Substitutions in a nanobody against a TfoX N-terminal domain-containing protein

The target, a TfoX N-terminal domain-containing protein from Nitrosomonadales: MSSTHNEFVDYVVGLMADWAAVSARRMFGGYGLYREGLMFALVADDELFFKTDAGNVTHFERAGSRPFVYQSQTRTVQMSYWSAPESSLESPAEMSAWCQSAYGAALRALAAKAGKPAKGKHK

The starting nanobody binder, numbered sequentially along its chain: QLQLVESGGGLVQAGGSMRLSCAASRNTRRFVVGWHRQAPGKQRELVAKILYIATTYADSVKGRFTISRDNTKNTVYLQMNSLKVEDTAVYYCAARGVAKSEYYWGQGTQVTVSS

Backbone model:
């Protein structure tokens, strides 16, 4: 019996084990993938997407990946996540490299938030 | 929607080898594809399955059978070596979408191992 209700998520987390212990958390529409409490990837509709930023997105573009786009009745939002290259799903070594790239982007985002002062709500 | 056709079965002596093929009507990359077998009077049992590069085998066939997939031919193979009489059964190819519970089944191919 699958414990996550999703065999693809179980497969991906297992393939990532050469890189790090990864946990999956259920979220609306899919799963978030975490290393040491920091989300670096997501799964939606049985497709894996990695966290990106200006520092790594060109590598994803060169690999033929595409951005994750959420569309609702009132807006279209392009998330800072890009699809995993197909070859990463068949190679633990490639999977590890892409995970490290995504985790780097997640760490940079975390560091950027920590450096910003809190906004006050004062008249 | 997904059709599976097995081939390669037949009669083989104990200790021999045989390769089964499962041709799919379309790409099965996002499917769990497996081989199951059913001996007369017994329940169907999983023999081997594959998802991307991950493979799983029944204990009774480990080290003797190998499952593989060729996505360019939409075909999954079961290489059976060191065959035993107890491997005699109808072998079925089965597939399901990764997030789905419903299986698509082939019609089966008979494997008979004689002593």
């Amino acid at each position: 019996m699958s414990s996550t209700h999703n065999e693809f998520v179980d497969y991906v987390v297992g393939l990532m084990a050469d890189w790090a212990a990864v946990s999956a958390r259920r979220m609306f529409g899919g799963y978030g993938l975490y290393r040491e409490g920091l989300m670096f990837a997501l799964v939606a509709d049985d497709e894996l997407f990695f966290k990106t930023d200006a520092g790594n997105v060109t590598h994803f573009e060169r690999a033929g990946s595409r951005p994750f786009v959420y569309q609702s009745q009132t807006r279209t939002v392009q998330m800072s996540y890009w699809s995993a290259p197909e070859s990463s799903l068949e190679s633990p070594a490639e999977m590890s490299a892409w995970c490290q790239s995504a985790y780097g982007a997640a760490l940079r985002a975390l560091a950027a938030k920590a450096g910003k002062p809190a906004k006050g709500k004062h008249k | 929607q997904l059709q599976l056709v097995e081939s390669g079965g037949g009669l083989v002596q104990a200790g021999g080898s045989m390769r089964l093929s499962c041709a799919a009507s379309r790409n099965t990359r996002r499917f769990v594809v497996g081989w199951h077998r059913q001996a007369p009077g017994k329940q169907r049992e999983l023999v081997a399955k594959i998802l991307y590069i991950a493979t799983t085998y029944a204990d009774s066939v480990k080290g003797r059978f190998t499952i593989s997939r060729d996505n360019t031919k939409n075909t999954v193979y079961l290489q059976m070596n060191s065959l035993k009489v107890e491997d005699t059964a109808v072998y079925y190819c089965a597939a399901r979408g990764v997030a789905k519970s419903e299986y698509y089944w082939g019609q089966g191919t008979q494997v008979t191992v004689s002593s």

All the complexes here are computer models, and the binding outcomes drawn from them are predictions, not measurements.

Trial 1. Problem: Say whether V98P, in the binder's CDR3, hurts or helps predicted binding to the target. Solution: It helps. V98 rests against target E7, F8 and D46, whereas proline only grazes target D45 and D46, and binder R29 loses its salt bridge to target E86. These contacts do not explain the gain, though proline's restricted backbone may hold the loop in a useful shape. The variant becomes the parent sequence, on which the next trial builds.

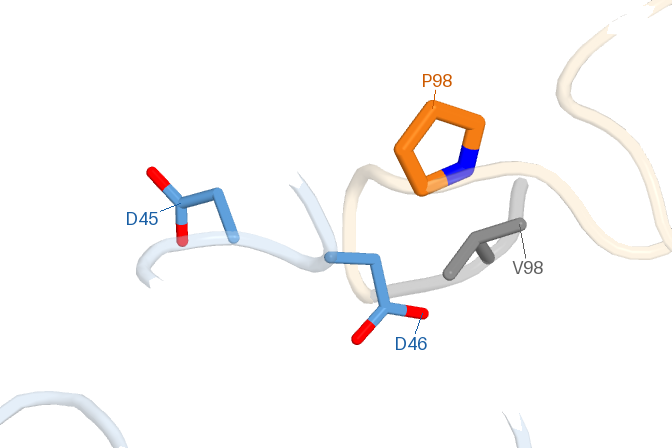
V98P near target D45 and D46, with the old binder laid onto the new pose, the old side chain gray, the new one orange and target residues blue. In every panel, a dashed line is a polar contact in that particular model; the text goes by what most predictions agree on, which may be fewer bonds.

Trial 2. Problem: What do A54S in CDR2 and G97K and A99N in CDR3 together do to predicted affinity? Solution: They raise it. Binder S54 lies against target Y11 as alanine does, and K97 finds no lasting partner where glycine brushes target D46. Unlike A99, which has no stable contact, N99 hydrogen-bonds with target N6, E7 and D46. Binder R29 also regains its salt bridge to target E86. An amide suits this polar patch, but no single substitution can take the credit. All three enter the parent sequence.

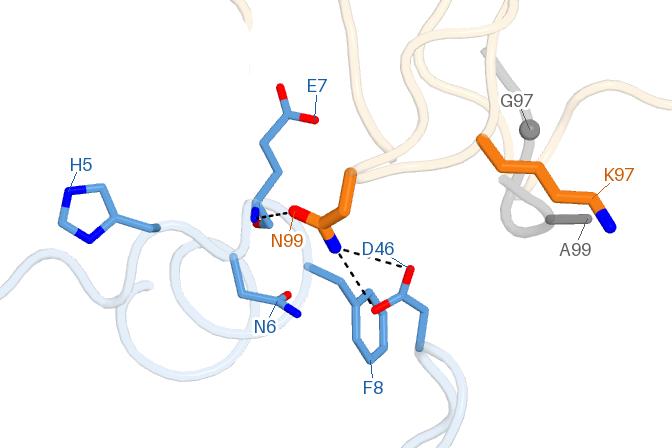
A99N and G97K with target H5, N6, E7, F8 and D46, the old binder laid onto the new pose.

Trial 3. Problem: Do R29K and V32F in CDR1, with I53M in CDR2, strengthen or weaken the modelled complex? Solution: They weaken it greatly. Binder R29 forms salt bridges with target E86 and E90, while lysine hardly reaches E86. M53 keeps a backbone hydrogen bond to target Y11 but gives up isoleucine's packing against Y11 and L15. F32 meets target E7 more fully than valine does, yet binder N99 loses hydrogen bonds to target N6 and E7. The losses plausibly outweigh the gains, although the blame cannot be divided. The parent sequence stands.

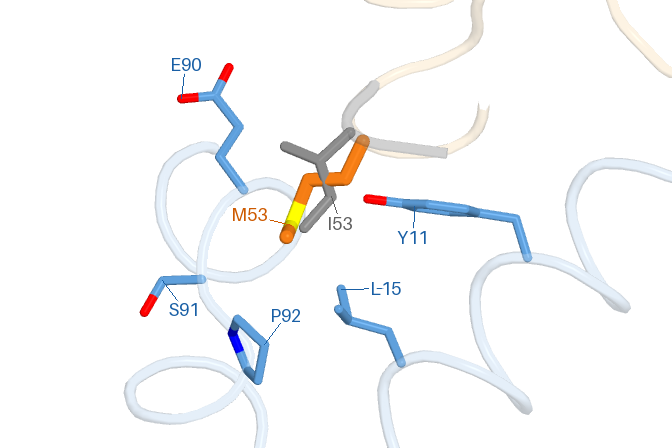
I53M with target Y11, L15, E90, S91 and P92.

Trial 4. Problem: Which better describes the CDR2 variant L51V: a stronger predicted binder than the parent sequence, or a weaker one? Solution: A much weaker one. Binder L51 leans on the ring of Y11, in a target helix. With valine, the binder cannot be placed reliably, so there are no new contacts to read. A shorter side chain that branches next to the backbone may fail to fill leucine's space. Leucine stays.

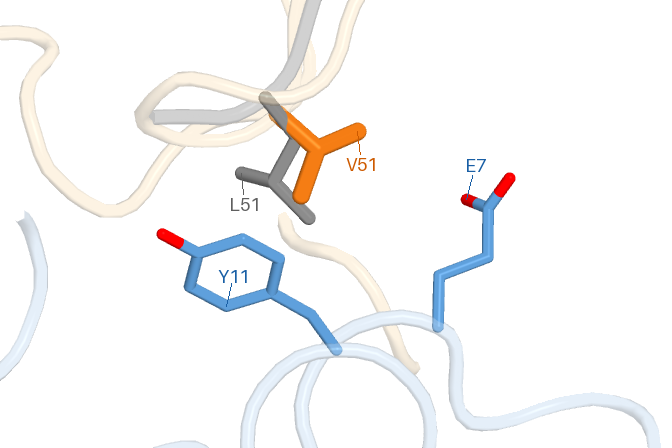
L51V with target E7 and Y11.

Trial 5. Problem: Say whether L51R, at the same position, hurts or helps predicted binding. Solution: It hurts badly. Again the model settles on no trustworthy arrangement of the complex. Arginine has ample length and the target has acidic residues nearby, but a charged group is probably a poor replacement for leucine's nonpolar contact with target Y11. The substitution is dropped.

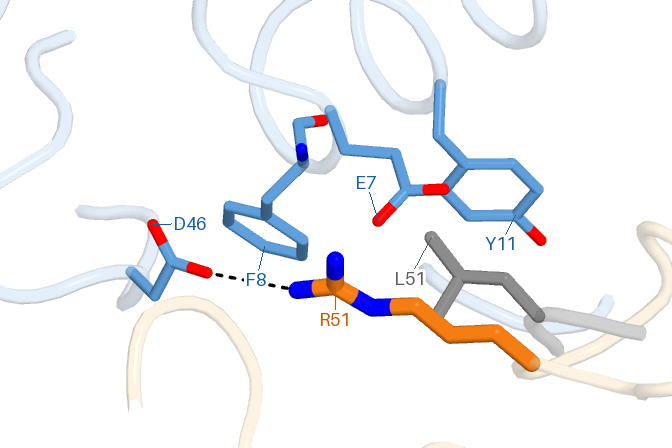
L51R with target E7, F8, Y11 and D46.

Trial 6. Problem: A basic question: what does R29Y, in CDR1, do to predicted affinity? Solution: It reduces it. Binder R29 lies along target E86 and pairs its charge with both E86 and E90. Tyrosine touches and hydrogen-bonds to E90 alone. One neutral hydrogen bond seems a poor exchange for two salt bridges on this acidic helical surface, and the parent sequence keeps arginine.

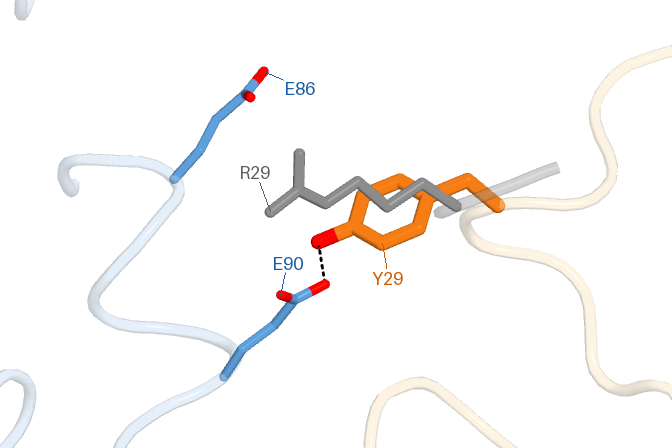
R29Y with target E86 and E90.

Trial 7. Problem: Does Y52H, in CDR2, strengthen or weaken the modelled complex? Solution: It weakens it. Binder Y52 nestles among target F8, Y11 and L89. Histidine retains the last two but loses F8, and a new contact between binder R30 and target E47 does not compensate. The smaller, more polar ring probably covers this hydrophobic patch less well. Tyrosine is retained.

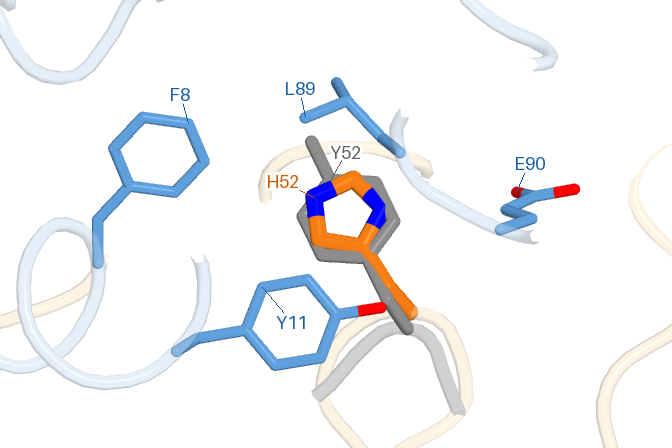
Y52H with target F8, Y11, L89 and E90.

Trial 8. Problem: Is the CDR3 variant N99V expected to be a stronger binder than the parent sequence, or a weaker one? Solution: Neither; it is predicted to bind about equally. Asparagine's hydrogen bonds with target N6 and E7 disappear, while valine sits against target D46 and bonds to it through the backbone. Binder L51 gains contact with target E7, and binder P98 with target D46. These gains may offset the losses, so the amide appears dispensable. The parent sequence keeps N99.

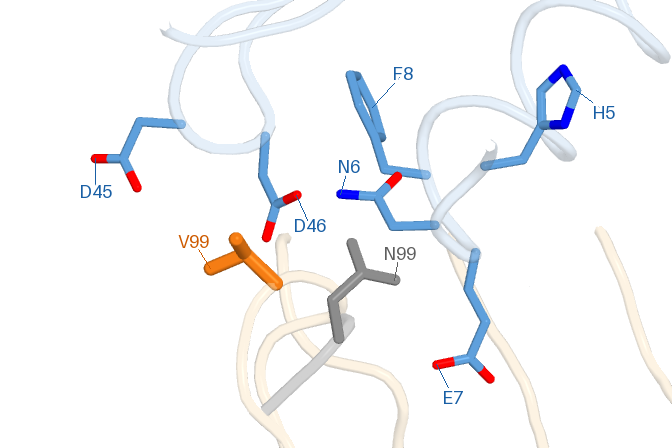
N99V with target H5, N6, E7, F8, D45 and D46.

Trial 9. Problem: Say whether N99Y hurts or helps predicted binding. Solution: It hurts a great deal. Tyrosine contacts target D46 but makes none of asparagine's hydrogen bonds with target N6, E7 and D46. Since valine is tolerated and still bonds through its backbone, a reasonable inference is that the bulky ring keeps the loop from seating closely. Asparagine remains.

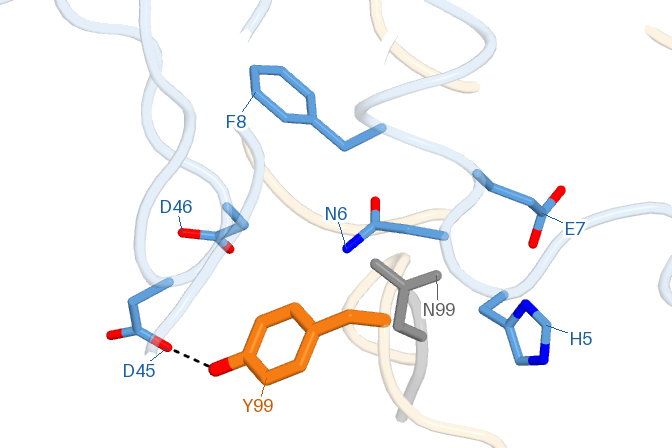
N99Y with target H5, N6, E7, F8, D45 and D46.

Trial 10. Problem: What do S54I in CDR2 and P98R and N99M in CDR3 do to predicted affinity? Solution: They reduce it sharply. In the parent sequence, S54 touches target Y11, P98 skims target E7, F8 and D46, and N99 supplies hydrogen bonds. The variant yields no dependable model of the complex. Every new side chain is larger, so crowding is possible, as is a looser loop without proline, but the causes cannot be separated. None is carried forward.

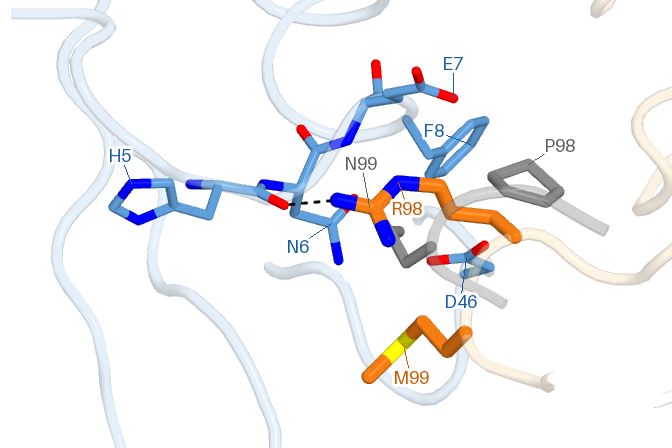
N99M and P98R with target H5, N6, E7, F8 and D46.

Trial 11. Problem: Do L51Y and I53T in CDR2, with N99G in CDR3, strengthen or weaken the modelled complex? Solution: They weaken it greatly. Binder Y51 extends leucine's contact with target Y11 to E7 and F8. T53 adds a hydrogen bond to target Y11 but loses isoleucine's packing against Y11, L15 and P92. G99 keeps only a backbone hydrogen bond to target E7, and binder K49 loses its salt bridge to that residue. The new contacts apparently cannot repay these losses, though no substitution is tested alone. The parent sequence is unchanged.

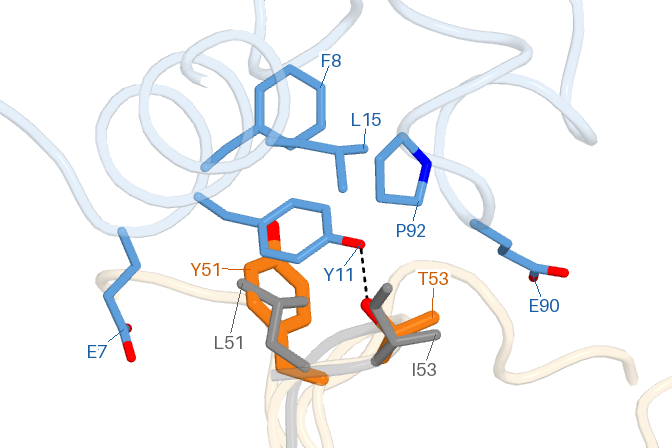
I53T and L51Y with target E7, F8, Y11, L15, E90 and P92.

Trial 12. Problem: Which better describes the CDR1 variant V32I: a stronger predicted binder than the parent sequence, or a weaker one? Solution: A stronger one. Valine scarcely reaches target E7, while isoleucine, one carbon larger, settles against it. Binder L51 also meets target E7, P98 meets target D46, and N99 hydrogen-bonds to target D45 instead of N6. Salt bridges from binder R29 to target E86 and binder K49 to target E7 are lost, so a snugger fit around E7 may be what pays. I32 joins the parent sequence.

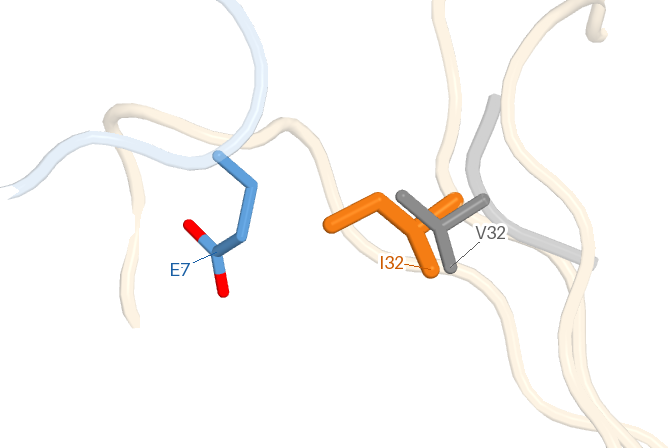
V32I with target E7.

Trial 13. Problem: Say whether K97Y, in CDR3, hurts or helps predicted binding. Solution: Neither, to any clear degree. Lysine and tyrosine both merely brush target D46, and the return of binder R29's salt bridge to target E86 brings no evident benefit. This side chain seems to contribute little to the interface. The parent sequence keeps K97.

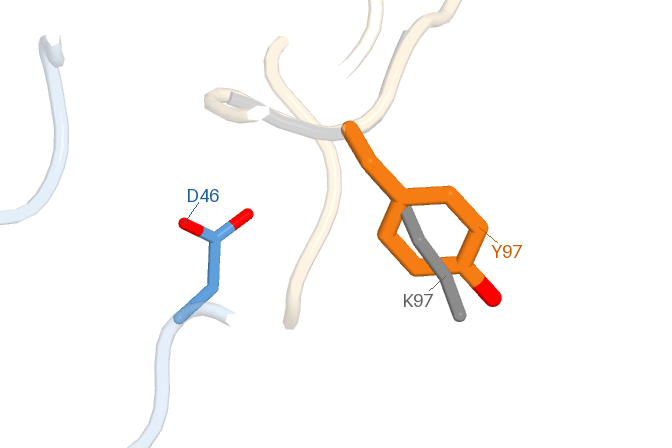
K97Y with target D46.

Trial 14. Problem: What does R30Y, in CDR1, do to predicted affinity? Solution: It reduces it steeply. Binder R30 lies against E47, on a target strand, and forms a salt bridge with it. Tyrosine instead contacts and hydrogen-bonds to target E86. Even with binder R29 bridging to E86 again, the exchange is costly, which suggests that the charge pair with target E47 matters. Arginine stays.

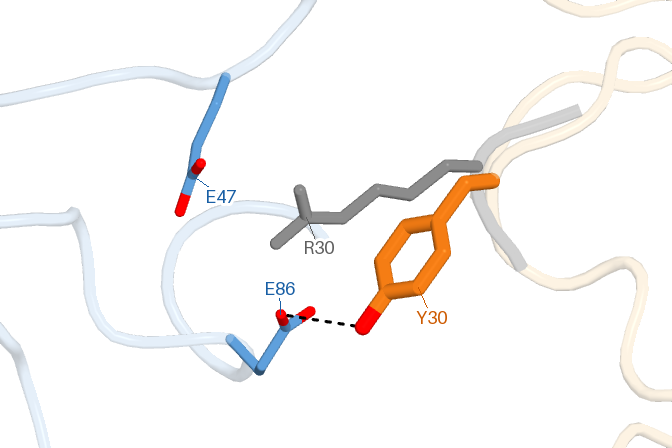
R30Y with target E47 and E86.

Trial 15. Problem: Does L51M, in CDR2, strengthen or weaken the modelled complex? Solution: It weakens it. Binder L51 now rests on target E7, whereas methionine rests on target Y11. Binder I32 loses target E7, P98 loses target D46, and N99 shifts from target D45 back to N6 and E7. The longer, more flexible side chain appears to undo the fit that accompanies V32I. Leucine is kept.

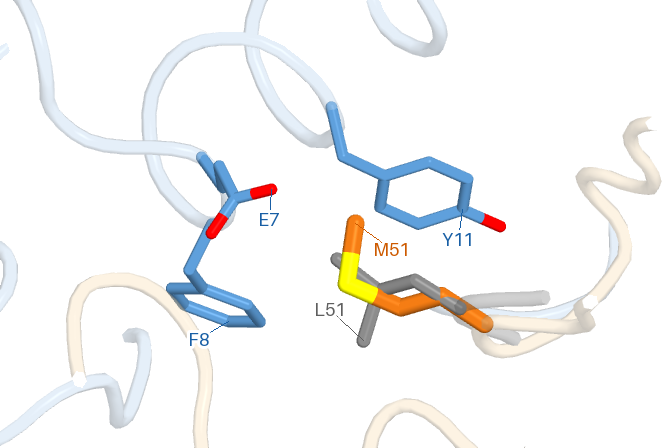
L51M with target E7, F8 and Y11.

Trial 16. Problem: With R30N, Y52H and N99Y, one in each CDR, is the variant a stronger predicted binder than the parent sequence, or a weaker one? Solution: A far weaker one. The substitutions replace the arginine paired with target E47, the tyrosine covering target F8, Y11 and L89, and the asparagine bonded to target D45 and D46. No reliable placement emerges to show new contacts. Y52H and N99Y each lower predicted binding in an earlier parent sequence and probably contribute here, while R30N is untested alone. All three are discarded.

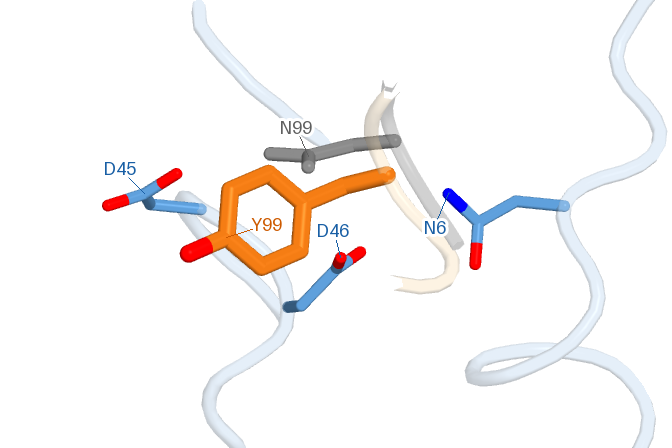
N99Y with target N6, D45 and D46, the variant laid onto the earlier design's pose.

The best design is the one from trial 12, carrying V32I, A54S, G97K, V98P and A99N. It is predicted to bind far better than the starting nanobody, and its interface is modelled with confidence.

Its sequence: QLQLVESGGGLVQAGGSMRLSCAASRNTRRFIVGWHRQAPGKQRELVAKILYISTTYADSVKGRFTISRDNTKNTVYLQMNSLKVEDTAVYYCAARKPNKSEYYWGQGTQVTVSS

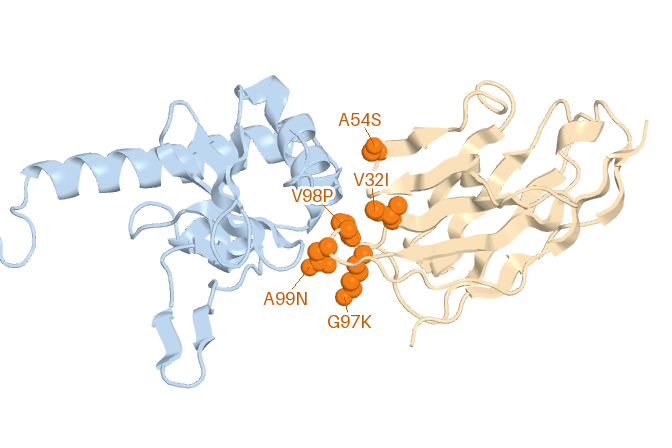
The whole final complex, with the target pale blue, the binder pale orange and the side chains that differ from the start as orange spheres.

What, then, does this target want from a binder? The predictions favor nonpolar packing on its hydrophobic patch, with positive charge for the acidic residues nearby. In CDR2, that means a large aromatic ring at binder position 52 over target F8, Y11 and L89, and leucine at 51, where valine, arginine and methionine all fare worse. Binder I53 and S54 add contact with target Y11, although their positions change only in combinations. Arginines at binder positions 29, 30 and 96 pair with target E90, E47 and E7, respectively. Tyrosine is costly at 29 and very costly at 30, while 96 is untested.

Around target E7, F8 and D46, the predictions favor a close fit: isoleucine at binder position 32, proline at 98, and a compact residue such as asparagine or valine at 99 that leaves the backbone able to hydrogen-bond. Position 97 accepts either lysine or tyrosine. The changes to avoid, on these predictions, are removing the CDR1 arginines, reshaping L51, shrinking the ring at 52 and placing a bulky ring at 99.